Scientist: The target is an archaeal MOSC domain-containing protein: MKDMQGSIVGLFASPTGGVPKRFVEHLQVTFNGCIGDRQNDRKHHGGPSRAVCLLTSDVLEELRAEGHPIEGGTTGENMLIAGIPRTLLDVGAVIKTKDVTLRITSDAPPCKTIKASFVDGRFKSLSHKREAQTTRWYAEVLKEGTLHTNEAIHIEPIN

The starting minibinder is: MSEEEKQKIAKKYQKITAALVKLKRELQKDPKNSLKTLKELKKGFKEINKEFYEKIIKENSYLEYLAKSMERLFKEIEKLFKEKNK

Colleague: Every structure and binding outcome here comes from computation rather than measurement.

Scientist: The binder's Gln7 rests against target Arg22 and Phe23 and hydrogen-bonds to the Phe23 backbone. Which way would glutamine 7 to leucine move predicted binding?

Colleague: Sharply downward, with no reliable placement on the target. Leucine cannot make that hydrogen bond, which probably matters. The starting design remains the parent.

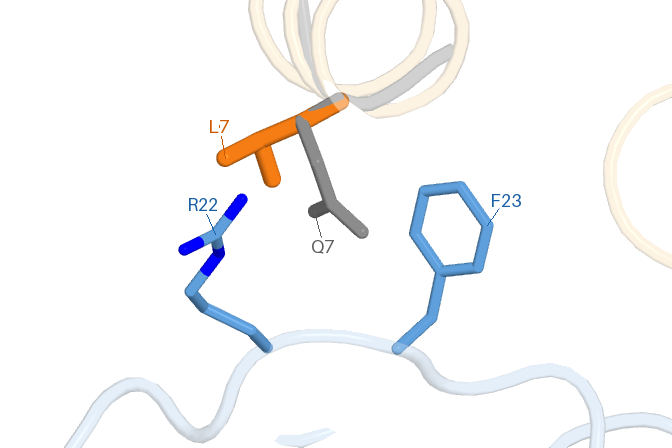
Glutamine 7 to leucine near target Arg22 and Phe23, with the old side chain gray, the new one orange and target residues blue. In every panel, a dashed line is a polar contact in that particular model; some don't hold up in repeat predictions, and the text doesn't count them.

Scientist: Binder Thr17 contacts target Arg64 and hydrogen-bonds to Glu71. How does threonine 17 to arginine stack up against the parent?

Colleague: Roughly level in the predictions, so it is not kept. Arginine forms a salt bridge with target Glu61 but lies against the positive Arg64, and the bond to Glu71 disappears. These effects may cancel.

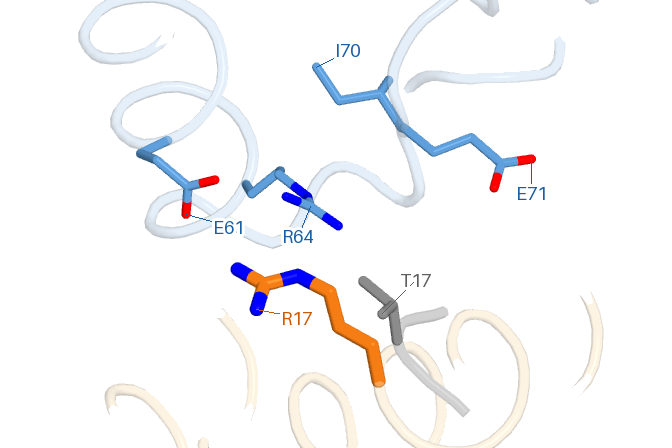
Threonine 17 to arginine, with target Glu61, Arg64 and Glu71.

Scientist: Binder Leu63 leans on target Phe23. Would leucine 63 to arginine tighten or loosen the modelled grip?

Colleague: Loosen it greatly, leaving no dependable bound arrangement. A charged group likely suits this nonpolar contact poorly, and leucine stays.

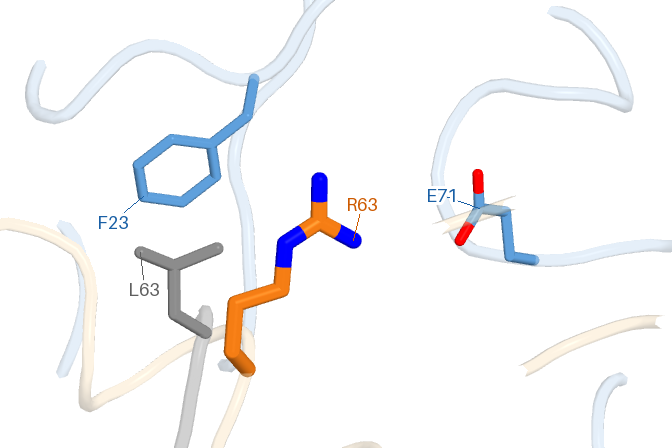
Leucine 63 to arginine, with target Phe23 and Glu71.

Scientist: Binder Tyr65 covers target Val9, Ser57 and Leu80 and hydrogen-bonds to Glu61. Is the tyrosine 65 to leucine variant expected to bind worse?

Colleague: Yes, far worse, and its position becomes uncertain. Leucine lacks both the broad ring and the hydroxyl, and either loss could be responsible.

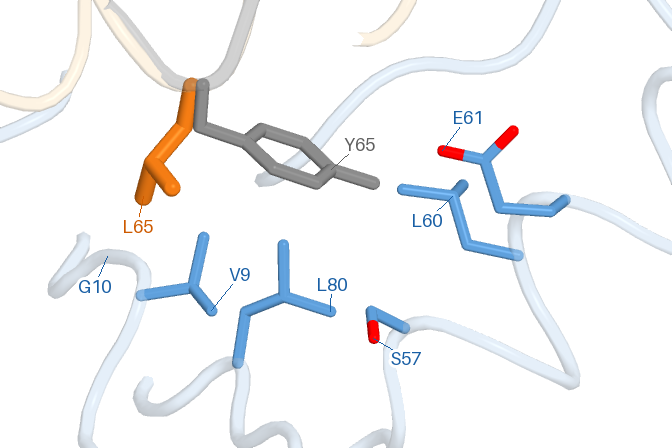
Tyrosine 65 to leucine, with target Val9, Ser57, Glu61 and Leu80.

Scientist: Binder Ala10 also sits against target Phe23. Does alanine 10 to aspartate make a weaker or stronger predicted partner?

Colleague: Much weaker, it appears, with no convincing fit. Pressing a carboxylate against an aromatic ring probably strips away its water with nothing in return.

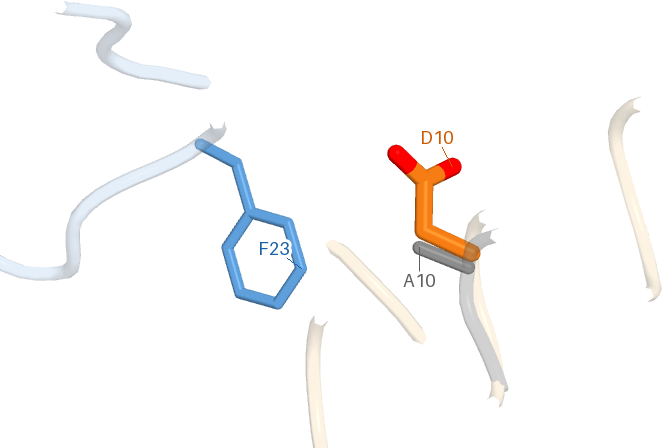
Alanine 10 to aspartate beside target Phe23.

Scientist: Binder Lys24 hydrogen-bonds to the backbone of target Ala65. Computed gain, loss or no change from lysine 24 to glutamate?

Colleague: A loss, and the placement is no longer trustworthy. Glutamate cannot donate a hydrogen bond to a backbone carbonyl, and nearby acidic target residues may repel it.

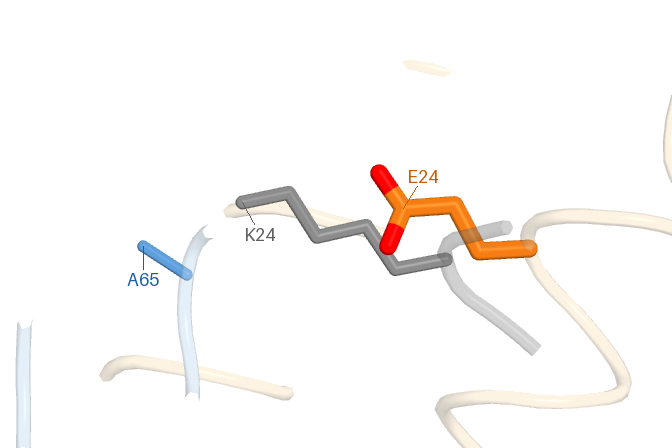
Lysine 24 to glutamate beside target Ala65.

Scientist: Binder Tyr62 touches target Val9, Gly10, Phe12, Phe23 and Gly72, hydrogen-bonding to the Gly72 backbone. Where would tyrosine 62 to methionine take predicted binding?

Colleague: Steeply down, with no clear binding mode. Flexible methionine presumably cannot replace a flat ring among these aromatics and glycines, and it has no hydroxyl. The parent is still the starting design.

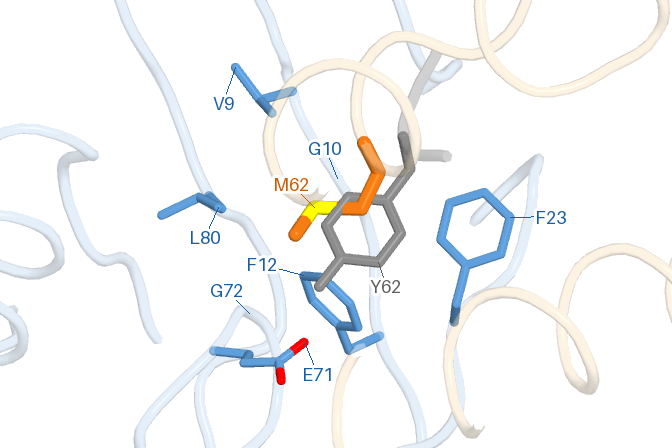
Tyrosine 62 to methionine, with target Val9, Gly10, Phe12, Phe23 and Gly72.

Scientist: Binder Glu76 has no consistent contact with the target. How does glutamate 76 to leucine compare with the parent?

Colleague: Ahead of it in predicted binding, so this becomes the parent. Leucine only grazes target Ala65, while binder Val21 gains contact with target Arg64 and binder Lys24 with Ala65. Removing a charge near the target's acidic helix may help, but the contacts do not settle it.

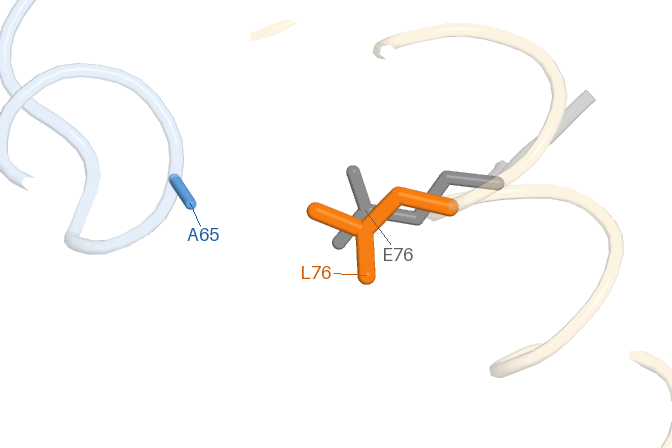
Glutamate 76 to leucine near target Ala65.

Scientist: Binder Val21 now meets target Arg64, Gly67, His68 and Pro69. Would valine 21 to proline tighten or loosen the predicted hold?

Colleague: Tighten it considerably, giving a new parent. Proline sits against target Pro69 and Val119, binder Thr17 gains Pro69 and Ile70, and binder Leu20 reaches Arg64, although hydrogen bonds to the target's Ala65 and Gly67 backbones go. Proline usually disrupts helices, but here it may reshape the first helix to follow the target's loop.

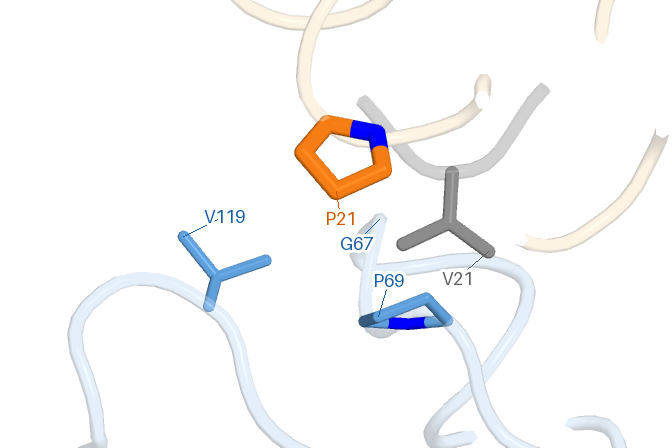
Valine 21 to proline, with target Gly67, Pro69 and Val119.

Scientist: Binder Thr17 now nestles against target Arg64, Pro69, Ile70 and Glu71, still hydrogen-bonding to Glu71. Is threonine 17 to serine predicted to bind worse?

Colleague: Yes, worse, so threonine stays. Serine hydrogen-bonds to target Arg64 and Glu71 but loses the close packing. The missing methyl group seems to matter more than the added bond.

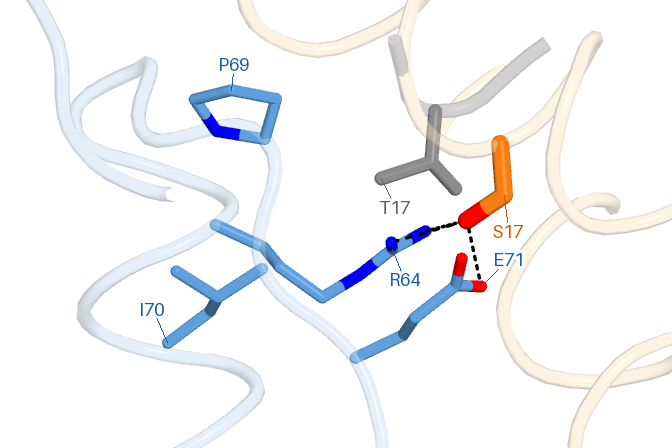
Threonine 17 to serine, with target Arg64, Pro69, Ile70 and Glu71.

Scientist: Binder Ala18 only brushes target Pro69. Is the alanine 18 to lysine variant a weaker or stronger partner?

Colleague: Apparently neither, as modelled, and it is set aside. Lysine makes the same glancing contact, suggesting room to extend into solvent.

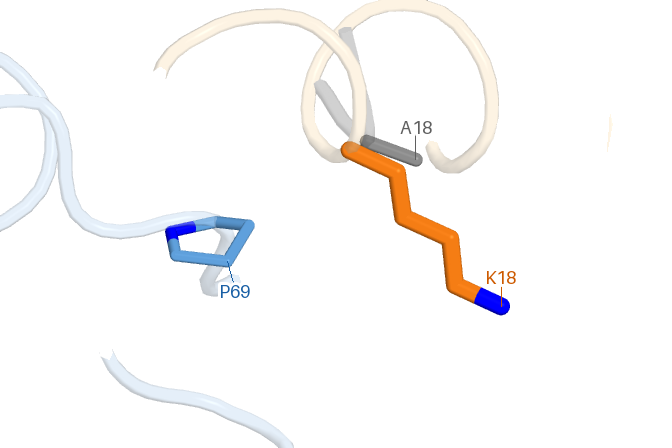
Alanine 18 to lysine near target Pro69.

Scientist: Binder Gln14 lies against target Glu71. Predicted gain, loss or no change from glutamine 14 to lysine?

Colleague: A large loss, so glutamine stays. Despite the opposite charges, lysine hardly reaches Glu71. The binder shifts, and its Lys6 loses a salt bridge to target Glu25. Glutamine's fit may matter more than charge here.

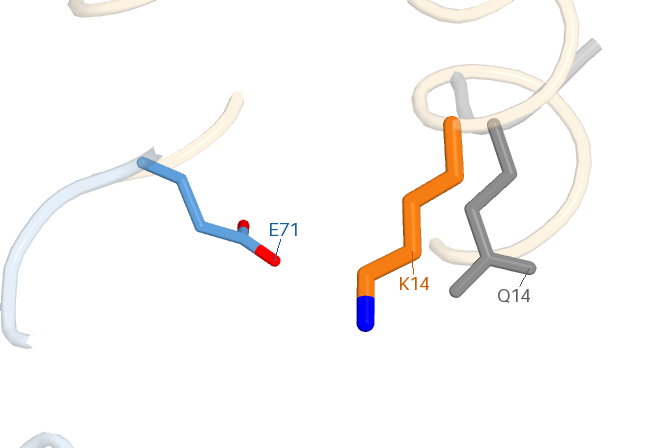
Glutamine 14 to lysine beside target Glu71.

Scientist: In the parent, binder Lys6 has that salt bridge and also rests on target Phe23. In what direction would lysine 6 to glutamate move computed binding?

Colleague: Far downward, without a credible docking position, so it is dropped. The mutation likely turns attraction to target Glu25 into repulsion.

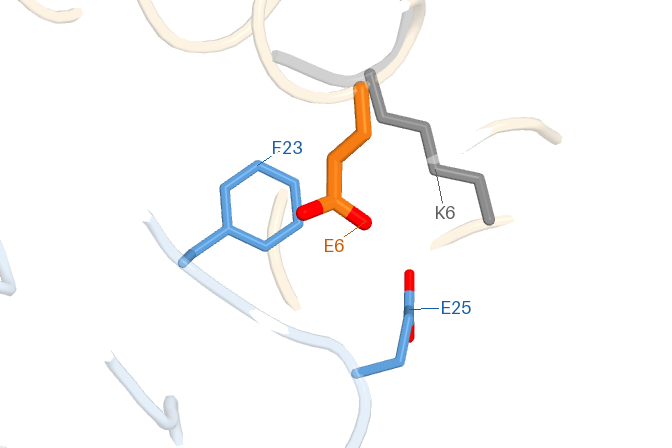
Lysine 6 to glutamate, with target Phe23 and Glu25.

Scientist: Binder Leu66 just skims target Glu71. How does leucine 66 to glutamine stack up in the predictions?

Colleague: Ahead, and it becomes the parent. Glutamine hydrogen-bonds to target Glu71, and binder Tyr62 settles against target Gly72. An amide plausibly serves that carboxylate better than a hydrocarbon does.

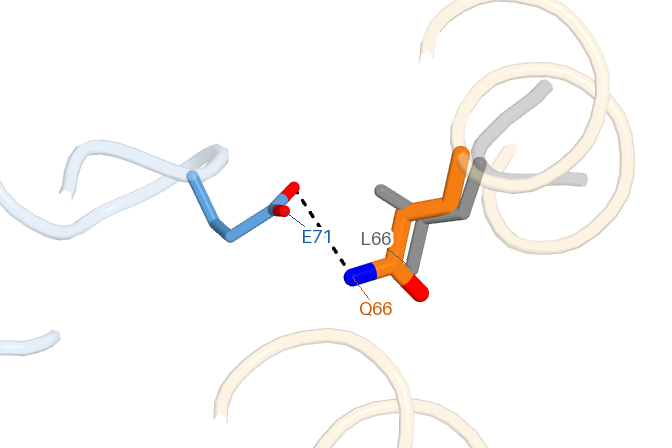
Leucine 66 to glutamine beside target Glu71.

Scientist: Binder Thr17 keeps its contacts with target Arg64, Pro69, Ile70 and Glu71. In this parent, would threonine 17 to serine tighten or loosen the modelled grip?

Colleague: Loosen it greatly, and threonine stays again. Serine hydrogen-bonds to target Arg64 and Glu71, but the binder shifts and its Leu20 leaves target Arg64 and Gly67. Once more, serine seems too small to seat the helix.

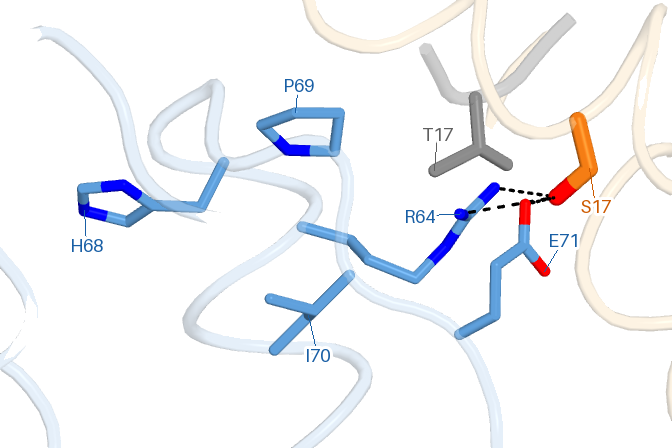
Threonine 17 to serine, with target Arg64, His68, Pro69, Ile70 and Glu71.

Scientist: Binder Leu63 still leans on target Phe23. Is leucine 63 to histidine expected to bind worse?

Colleague: Yes, much worse. Histidine makes no lasting target contact, the binder moves, and its Lys6 loses target Phe23 and Glu25. As with arginine, a polar replacement seems unsuited to this spot.

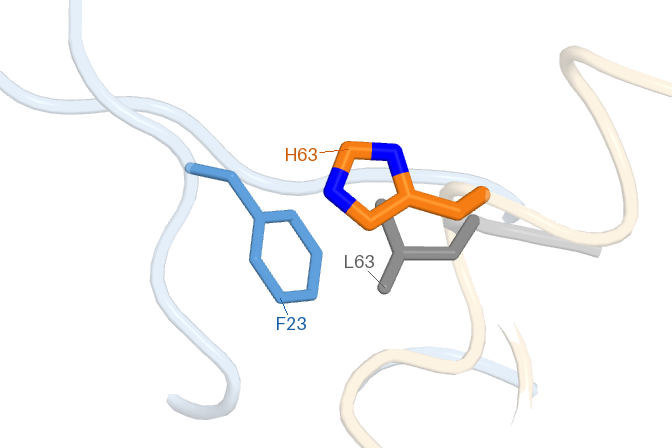
Leucine 63 to histidine near target Phe23.

Scientist: Which design comes out best overall?

Colleague: The one combining glutamate 76 to leucine, valine 21 to proline and leucine 66 to glutamine. It is predicted to bind far better than the start, with a confidently modelled interface: MSEEEKQKIAKKYQKITAALPKLKRELQKDPKNSLKTLKELKKGFKEINKEFYEKIIKENSYLEYQAKSMERLFKLIEKLFKEKNK

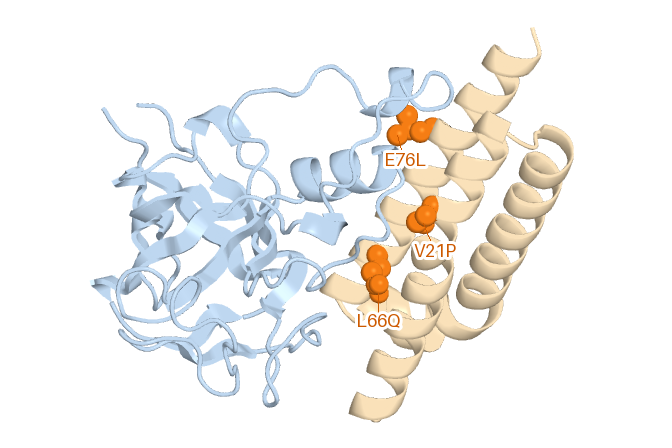
The final complex, with the target pale blue, the binder pale orange and the mutated side chains as orange spheres.

Scientist: What does this target want from a binder?

Colleague: The predictions favor surrounding target Phe23 with the binder's small Ala10, nonpolar Leu63 and aromatic Tyr62, with Gln7 bonding to its backbone and Lys6 pairing with target Glu25. They favor another tyrosine at binder position 65, covering target Val9 and Leu80 while bonding to Glu61.

Around target Pro69 and Glu71, they prefer binder Pro21, Thr17 and the neutral amides Gln14 and Gln66. Binder position 18 tolerates lysine, and 76 does better with leucine than glutamate. They argue against acids at binder positions 6, 10 and 24, polar replacements at 63, lysine at 14, serine at 17, and giving up Gln7 or either interface tyrosine.